# Fitting an antibody to a DUF3168 domain-containing protein

A lysine projecting from a helix marked the centre of the site on the target, a DUF3168 domain-containing protein. Lysine offers a binder both a charged tip and a hydrocarbon stem. The binder here was an antibody Fv, with its heavy chain (HC) and light chain (LC) each numbered sequentially.

Target sequence: MIQQQLFNALKPLVSGRCFYEVIPDTNKEYPVLVYQFPTITPNSALEDGDLDDFTVQIDIYSPNPDDIFALRKPIFTALTENFDFAERVNDFSDYEPDTKLHRRVMTCQIAYGE

Starting design: VH: QVQLVQSGAEVKKPGSSVKVSCKASGGTLRKLIISWVRQAPGQGLEWMGWILAADGYTNYAQKFQGRVIITADESSNTAYMELNSLKSEDTAVYYCAKELPVVDTGGNPGAFFLLDIWGQGTMVTVSS VL: DIVLTQTPLSLPVSLGDQASISCRSSQSLVFSNGNTFLHWYLQKPGQSPKLLIYKVSNRDSGVPDRFSGSGSGTDFTLKISRVEAEDLGVYFCSQDRGGETYTFGAGTKLELK

The predicted pose of the binder on its target:
Amino acid sequence: MIQQQLFNALKPLVSGRCFYEVIPDTNKEYPVLVYQFPTITPNSALEDGDLDDFTVQIDIYSPNPDDIFALRKPIFTALTENFDFAERVNDFSDYEPDTKLHRRVMTCQIAYGE
Amino acid sequence: QVQLVQSGAEVKKPGSSVKVSCKASGGTLRKLIISWVRQAPGQGLEWMGWILAADGYTNYAQKFQGRVIITADESSNTAYMELNSLKSEDTAVYYCAKELPVVDTGGNPGAFFLLDIWGQGTMVTVSS
Amino acid sequence: DIVLTQTPLSLPVSLGDQASISCRSSQSLVFSNGNTFLHWYLQKPGQSPKLLIYKVSNRDSGVPDRFSGSGSGTDFTLKISRVEAEDLGVYFCSQDRGGETYTFGAGTKLELK
Repeated sequence: MIQQQLFNALKPLVSGRCFYEVIPDTNKEYPVLVYQFPTITPNSALEDGDLDDFTVQIDIYSPNPDDIFALRKPIFTALTENFDFAERVNDFSDYEPDTKLHRRVMTCQIAYGE
Repeated sequence: QVQLVQSGAEVKKPGSSVKVSCKASGGTLRKLIISWVRQAPGQGLEWMGWILAADGYTNYAQKFQGRVIITADESSNTAYMELNSLKSEDTAVYYCAKELPVVDTGGNPGAFFLLDIWGQGTMVTVSS
Repeated sequence: DIVLTQTPLSLPVSLGDQASISCRSSQSLVFSNGNTFLHWYLQKPGQSPKLLIYKVSNRDSGVPDRFSGSGSGTDFTLKISRVEAEDLGVYFCSQDRGGETYTFGAGTKLELK
């Protein structure tokens, strides 16, 4: 399934600190990847016909922005190596003051061949 | 094994442009990341930029931002580097190189990228 | 921007000599994840550069064990225990920042006395 394939592609980049939707309270180390599947608009489904197209959001969290810089290209490269199609839709940084973490948001469109 | 074969030497006038080609064989360009590196006579290596051929995404060295355009053509399996507004200081050998992503399986997570396969180089001479 | 400073710029040797080449970075190349992205390339006369050593001390496939890399932080060294004629050329240190950007040192020319 798409969720397992994505996890397997990303986990080597972060020593397994790769989580669906939420960072566990037990996590103590960074960097961390969080992935999720935002709601897809109906237009994407109509244009793709029989393809399983997914919008995936991958967030990099770290108190150190150097970790984020070092992971941007590796993450996208892992997508292009592990999926039939990958295209970067959005890529931006912000800072979450409540957690004091730097965050990089990468939104990609990927095609899952089965 | 991927091989990279570049276009031939060029002589250009100041103010003109040059477009160097880099044809991949033994592999599909769409699966590659191509960097461009130049070397002025008797000087060191200078990274210019790369293209991720899968979606055409590029990153350029700040020195060349606004003057360099790197493209990839899947139908000809060829990457291109175009350098505009040429000056005599742009006289150099221009190399394309394939990047190799390496995931460290040791104790520290991450990946790094090497330039493992290089084209033969293209001499570009800018003179009046 | 990271600056890599190589010394010496020219290293005249006799065959069989030990050679040592220094590369100093303007800032630490150790990231918070512990990785150090420092590599060495050799460009022989009339040839394209070839990867020699990656990530400080790892020899590329086919590189003889007379080549060794070492260092940490900002100071790195490439050593050749016994120089052979095929080792002549220009040695470059380089760094990458997660593959986003690359920097090269100015090069060290290893040449016969």

All structures and binding effects described here are model predictions, not experimental findings.

In the starting model, that lysine, target K73, formed a salt bridge with HC E99 and hydrogen bonds with LC Y102 and the backbone of LC G99, while HC I33, W50 and F113 enclosed it. Each step made one edit to the template, meaning the best design up to that point.

## Step 1: LC G99W

The LC G99W mutant showed greatly diminished predicted binding. This CDR-L3 glycine had hydrogen-bonded to target K73 through its backbone. With tryptophan, the complex could not be modelled reliably, so no new contacts could be assigned. Glycine permits close approach and unusual backbone angles, and a bulky indole may have compromised either. The template kept glycine.

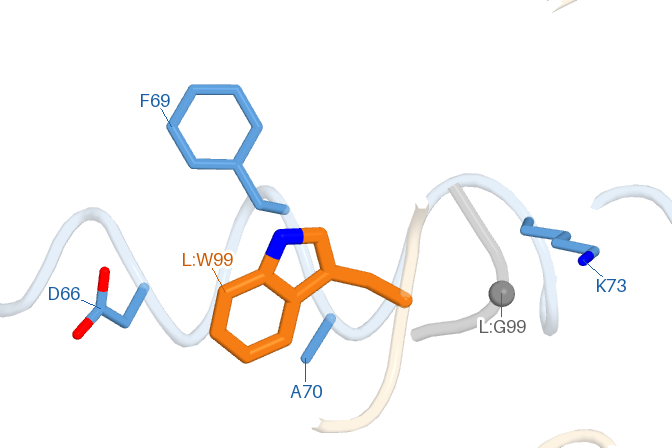
LC G99W is shown with the old residue in gray, the new side chain in orange, and target D66, F69, A70 and K73 in blue. Dashes in these pictures mark polar contacts in a single prediction; a bond that most other predictions lack is treated as absent in the text.

## Step 2: HC P101G

For HC P101G, computed binding was much lower. The CDR-H3 proline had rested against target T77, whereas the glycine variant found no convincing placement. Losing the ring probably both removed nonpolar surface and loosened the loop. The edit was discarded.

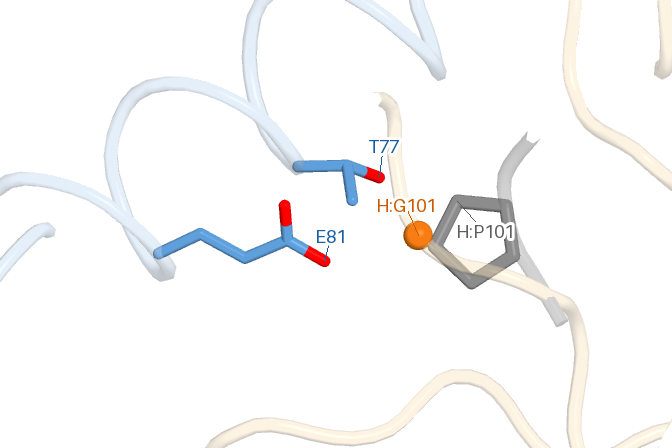
HC P101G is shown with target T77 and E81.

## Step 3: LC R97T

With LC R97T, recognition of the target was predicted to deteriorate. The CDR-L3 arginine had formed a salt bridge with target D66 and leaned on target F69, but threonine made no lasting contact. It was presumably too short to reach, and it lacked the complementary charge. Gains elsewhere, including a salt bridge from HC D55 to target R88, did not compensate, and arginine stayed.

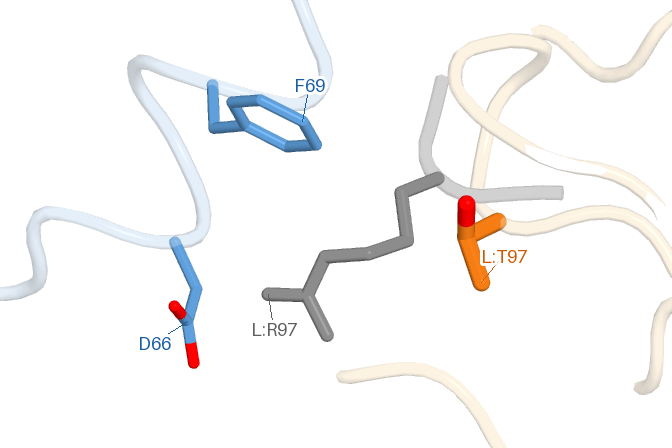
LC R97T is shown with target D66 and F69.

## Step 4: HC F113Y

In the HC F113Y mutant, modelled binding was sharply diminished. The CDR-H3 phenylalanine had nestled against target K73, P74 and T77, and the tyrosine variant gave no trustworthy arrangement. Since tyrosine adds only a hydroxyl, the site may have lacked either room or a hydrogen-bond partner for it. The template was unchanged.

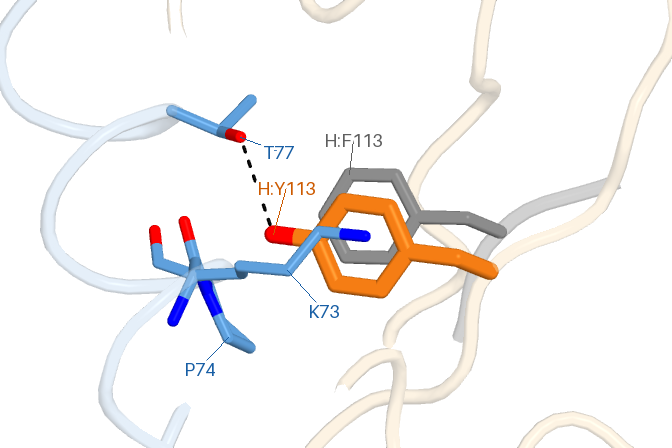
HC F113Y is shown with target K73, P74 and T77.

## Step 5: HC L52R

For HC L52R, predicted binding was far lower. The CDR-H2 leucine had made a hydrophobic contact with target F76, while the arginine variant could not be docked with confidence. A long, positive side chain plausibly suited this nonpolar spot poorly, especially with target R88 nearby. Leucine was retained.

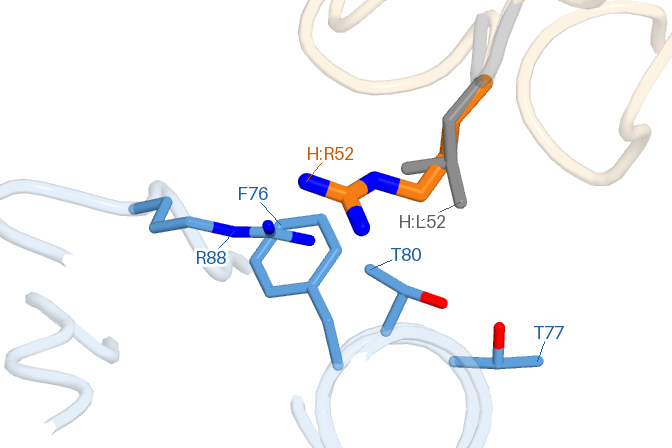
HC L52R is shown with target F76, T77, T80 and R88, with the variant laid onto the earlier design's pose.

## Step 6: HC P101F

Once HC P101F was made, predicted recognition improved. Where proline had touched only target T77, phenylalanine extended from CDR-H3 across target P74, T77, A78 and E81. Covering successive turns of the helix with a broad ring likely outweighed the loss of proline's rigidity.

Elsewhere, HC D55 gained a salt bridge with target R88, while HC V103 parted from target L13 and HC P109 from target S15. This variant became the template.

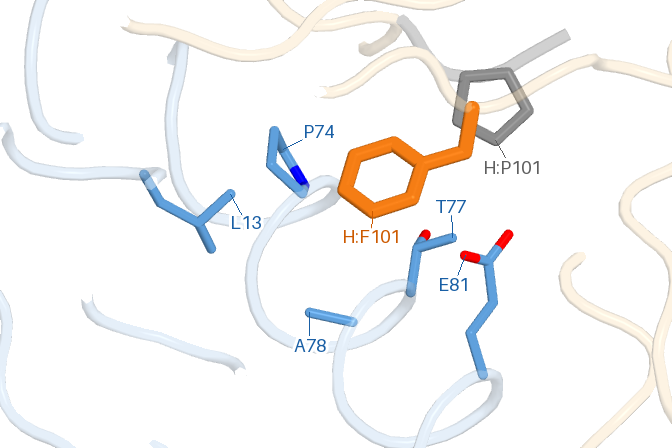
HC P101F is shown with target L13, P74, T77, A78 and E81.

## Step 7: HC R30M

The HC R30M mutant roughly preserved predicted binding. In the template, this CDR-H1 arginine lay against target F85, but methionine found no consistent partner. The salt bridge between LC R97 and target D66 also disappeared. Neither contact seemed decisive here, which suggested that the penalty in step 3 involved more than charge pairing. The edit was not carried forward.

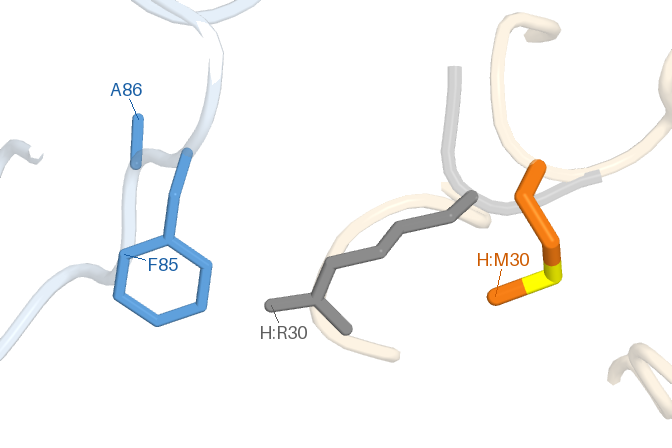
HC R30M is shown with target F85 and A86.

## Step 8: HC F101V

For HC F101V, expected binding was much lower. Phenylalanine had spanned target P74, T77, A78 and E81, and with valine no dependable complex emerged. Hydrophobicity alone was apparently insufficient: valine, like glycine, offered neither the reach of phenylalanine nor the backbone constraint of proline. Phenylalanine stayed.

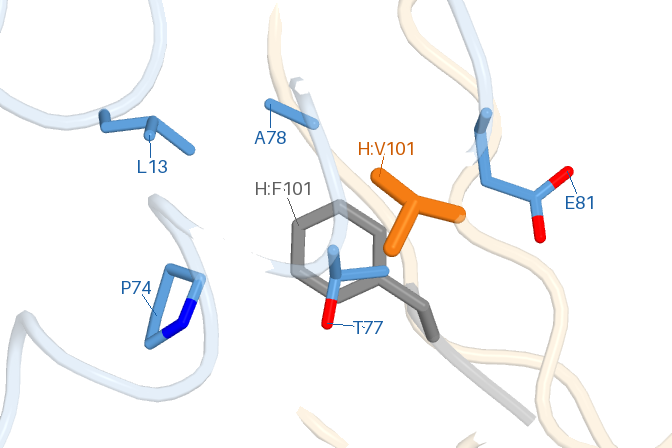
HC F101V is shown with target L13, P74, T77, A78 and E81.

## Step 9: LC Y102E

With LC Y102E, recognition was predicted to continue essentially unaltered. The CDR-L3 tyrosine had hydrogen-bonded to target K73, whereas glutamate held no stable contact despite its complementary charge. The hydrogen bond therefore looked dispensable, perhaps because the lysine had other partners. The template kept tyrosine.

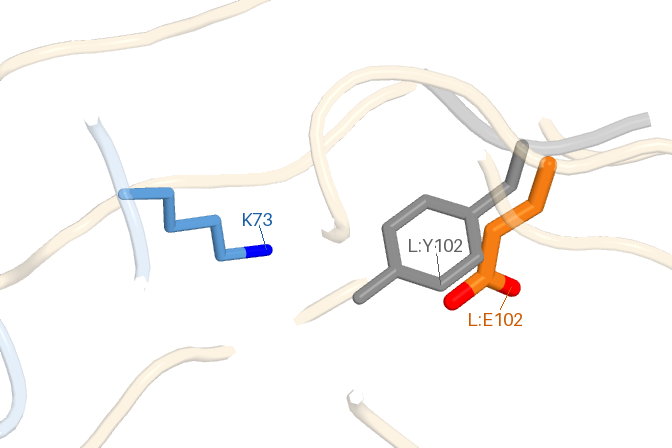
LC Y102E is shown with target K73.

## Step 10: HC A54L

The HC A54L mutant showed enhanced binding in the model. In the template, this CDR-H2 alanine touched target F76. Leucine instead met target T80, a helical turn farther along. The larger nonpolar side chain may have filled the space beside the helix more fully, although the exchange of contacts did not by itself explain the gain. The edit entered the template.

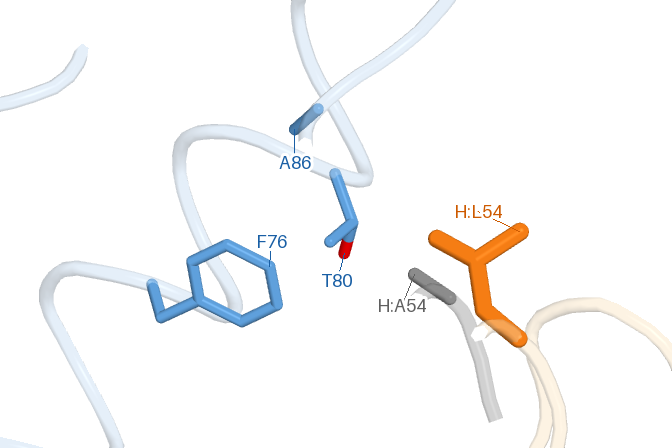
HC A54L is shown with target F76, T80 and A86.

## Step 11: HC Y57F

For HC Y57F, computed binding was lower. The CDR-H2 tyrosine had lain against target R88. Phenylalanine kept that contact and added target R72, while HC G110 gained a backbone-to-backbone hydrogen bond with target P12. These contacts did not account for the decline, though a hydroxyl might have suited the polar surroundings of the arginines better. Tyrosine was retained.

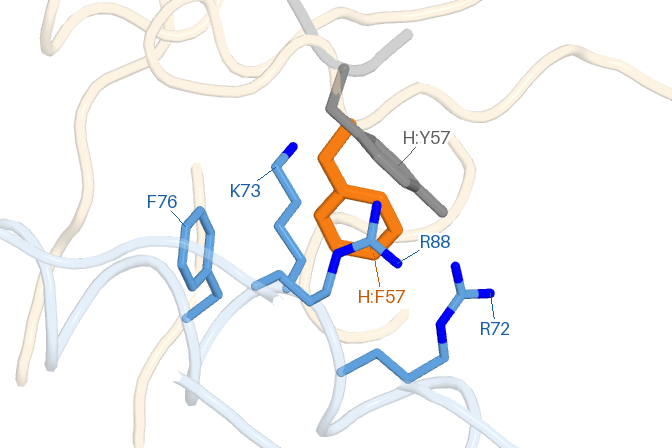
HC Y57F is shown with target R72, K73, F76 and R88.

## Step 12: HC I33H

When HC I33H was made, recognition was predicted to improve. The CDR-H1 isoleucine had contacted target K73, and histidine reached both that lysine and target T77. A flat, partly polar ring plausibly matched these neighbours, which mix hydrocarbon with polar groups, better than a branched aliphatic chain did. The edit was carried forward.

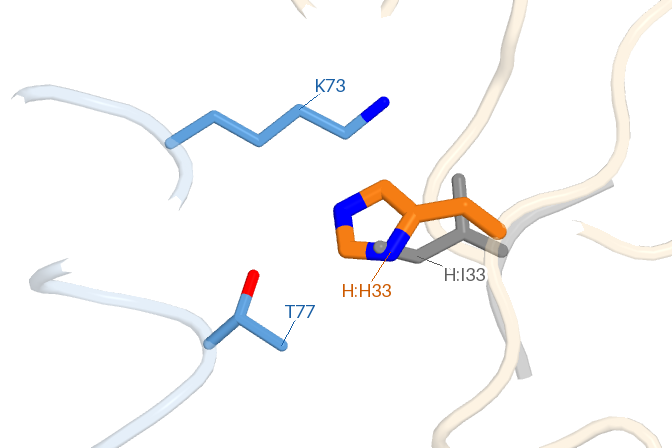
HC I33H is shown with target K73 and T77.

## Step 13: LC G99W

On the updated template, the LC G99W mutant had strongly diminished predicted binding. This time its contacts could be read. Tryptophan leaned on target F69, the backbone hydrogen bond to target K73 was gone, and LC R97 and E100 both lost touch with target F69. The indole appeared to displace its own loop neighbours, a possible explanation for step 1 as well. Glycine stayed.

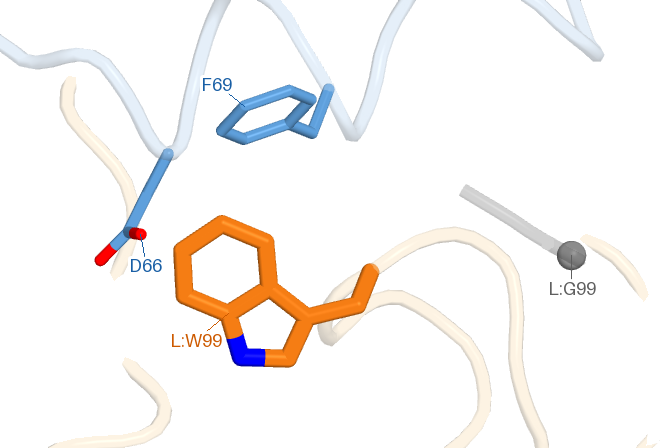
LC G99W is shown with target D66 and F69, with the old binder laid onto the new pose.

## Step 14: LC E100N

For LC E100N, modelled binding was lower. The CDR-L3 glutamate had touched target F69 and K73, but asparagine kept only the former. Being shorter and neutral, it was probably a poorer neighbour for the lysine. HC K31 also lost a hydrogen bond to the backbone of target T80, while HC D55 gained contact with target F76. The edit was discarded.

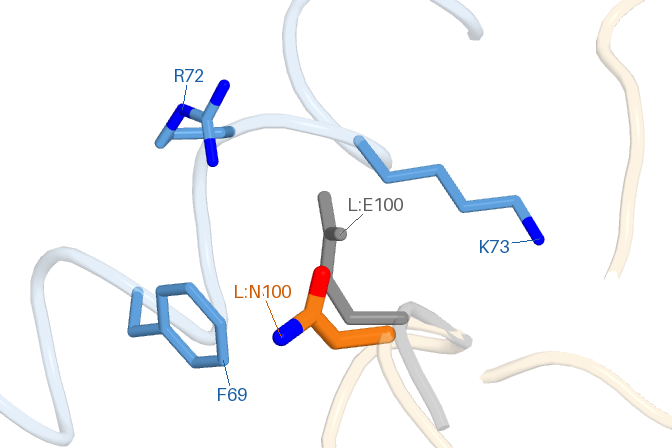
LC E100N is shown with target F69, R72 and K73.

## The final design and what the target wanted

The best design carried HC P101F+A54L+I33H, and its predicted binding was far better than that of the starting antibody.

Final design: VH: QVQLVQSGAEVKKPGSSVKVSCKASGGTLRKLHISWVRQAPGQGLEWMGWILALDGYTNYAQKFQGRVIITADESSNTAYMELNSLKSEDTAVYYCAKELFVVDTGGNPGAFFLLDIWGQGTMVTVSS VL: DIVLTQTPLSLPVSLGDQASISCRSSQSLVFSNGNTFLHWYLQKPGQSPKLLIYKVSNRDSGVPDRFSGSGSGTDFTLKISRVEAEDLGVYFCSQDRGGETYTFGAGTKLELK

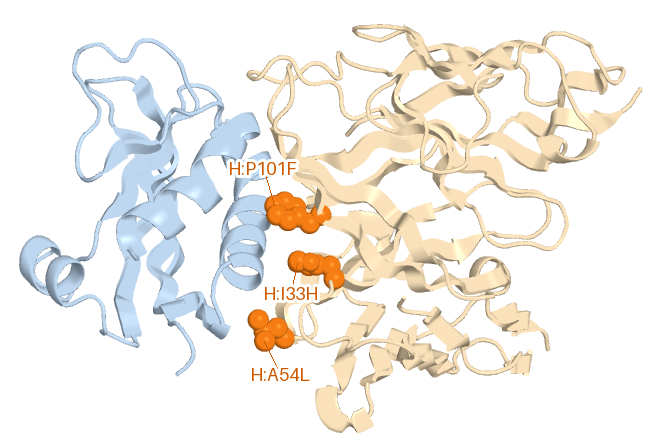
The whole final complex is shown with the target in pale blue, the binder in pale orange, and the side chains that differ from the start as orange spheres.

The predictions favored a close enclosure of target K73. In the confidently modelled final interface, HC E99 supplied the countercharge, LC G99 a backbone hydrogen bond, and HC H33, W50 and F113 and LC E100 the walls. Along the same helix, they favored a broad aromatic ring at HC 101 and leucine at HC 52. Leucine also outperformed alanine at HC 54, although it showed no persistent contact in the final model.

Around this core, the predictions preferred polar side chains with reach: arginine at LC 97 beside target D66 and F69, glutamate at LC 100, and tyrosine at HC 57. In the final model that tyrosine hydrogen-bonded to target R72, and HC D55 paired with target R88. HC 30 and LC 102 each tolerated the one replacement tried.

The predictions argued most strongly against bulk at LC 99, an added hydroxyl at HC 113, arginine at HC 52, and glycine or valine at HC 101. They also disfavored shorter, neutral side chains at LC 97 and LC 100, and removal of the hydroxyl at HC 57.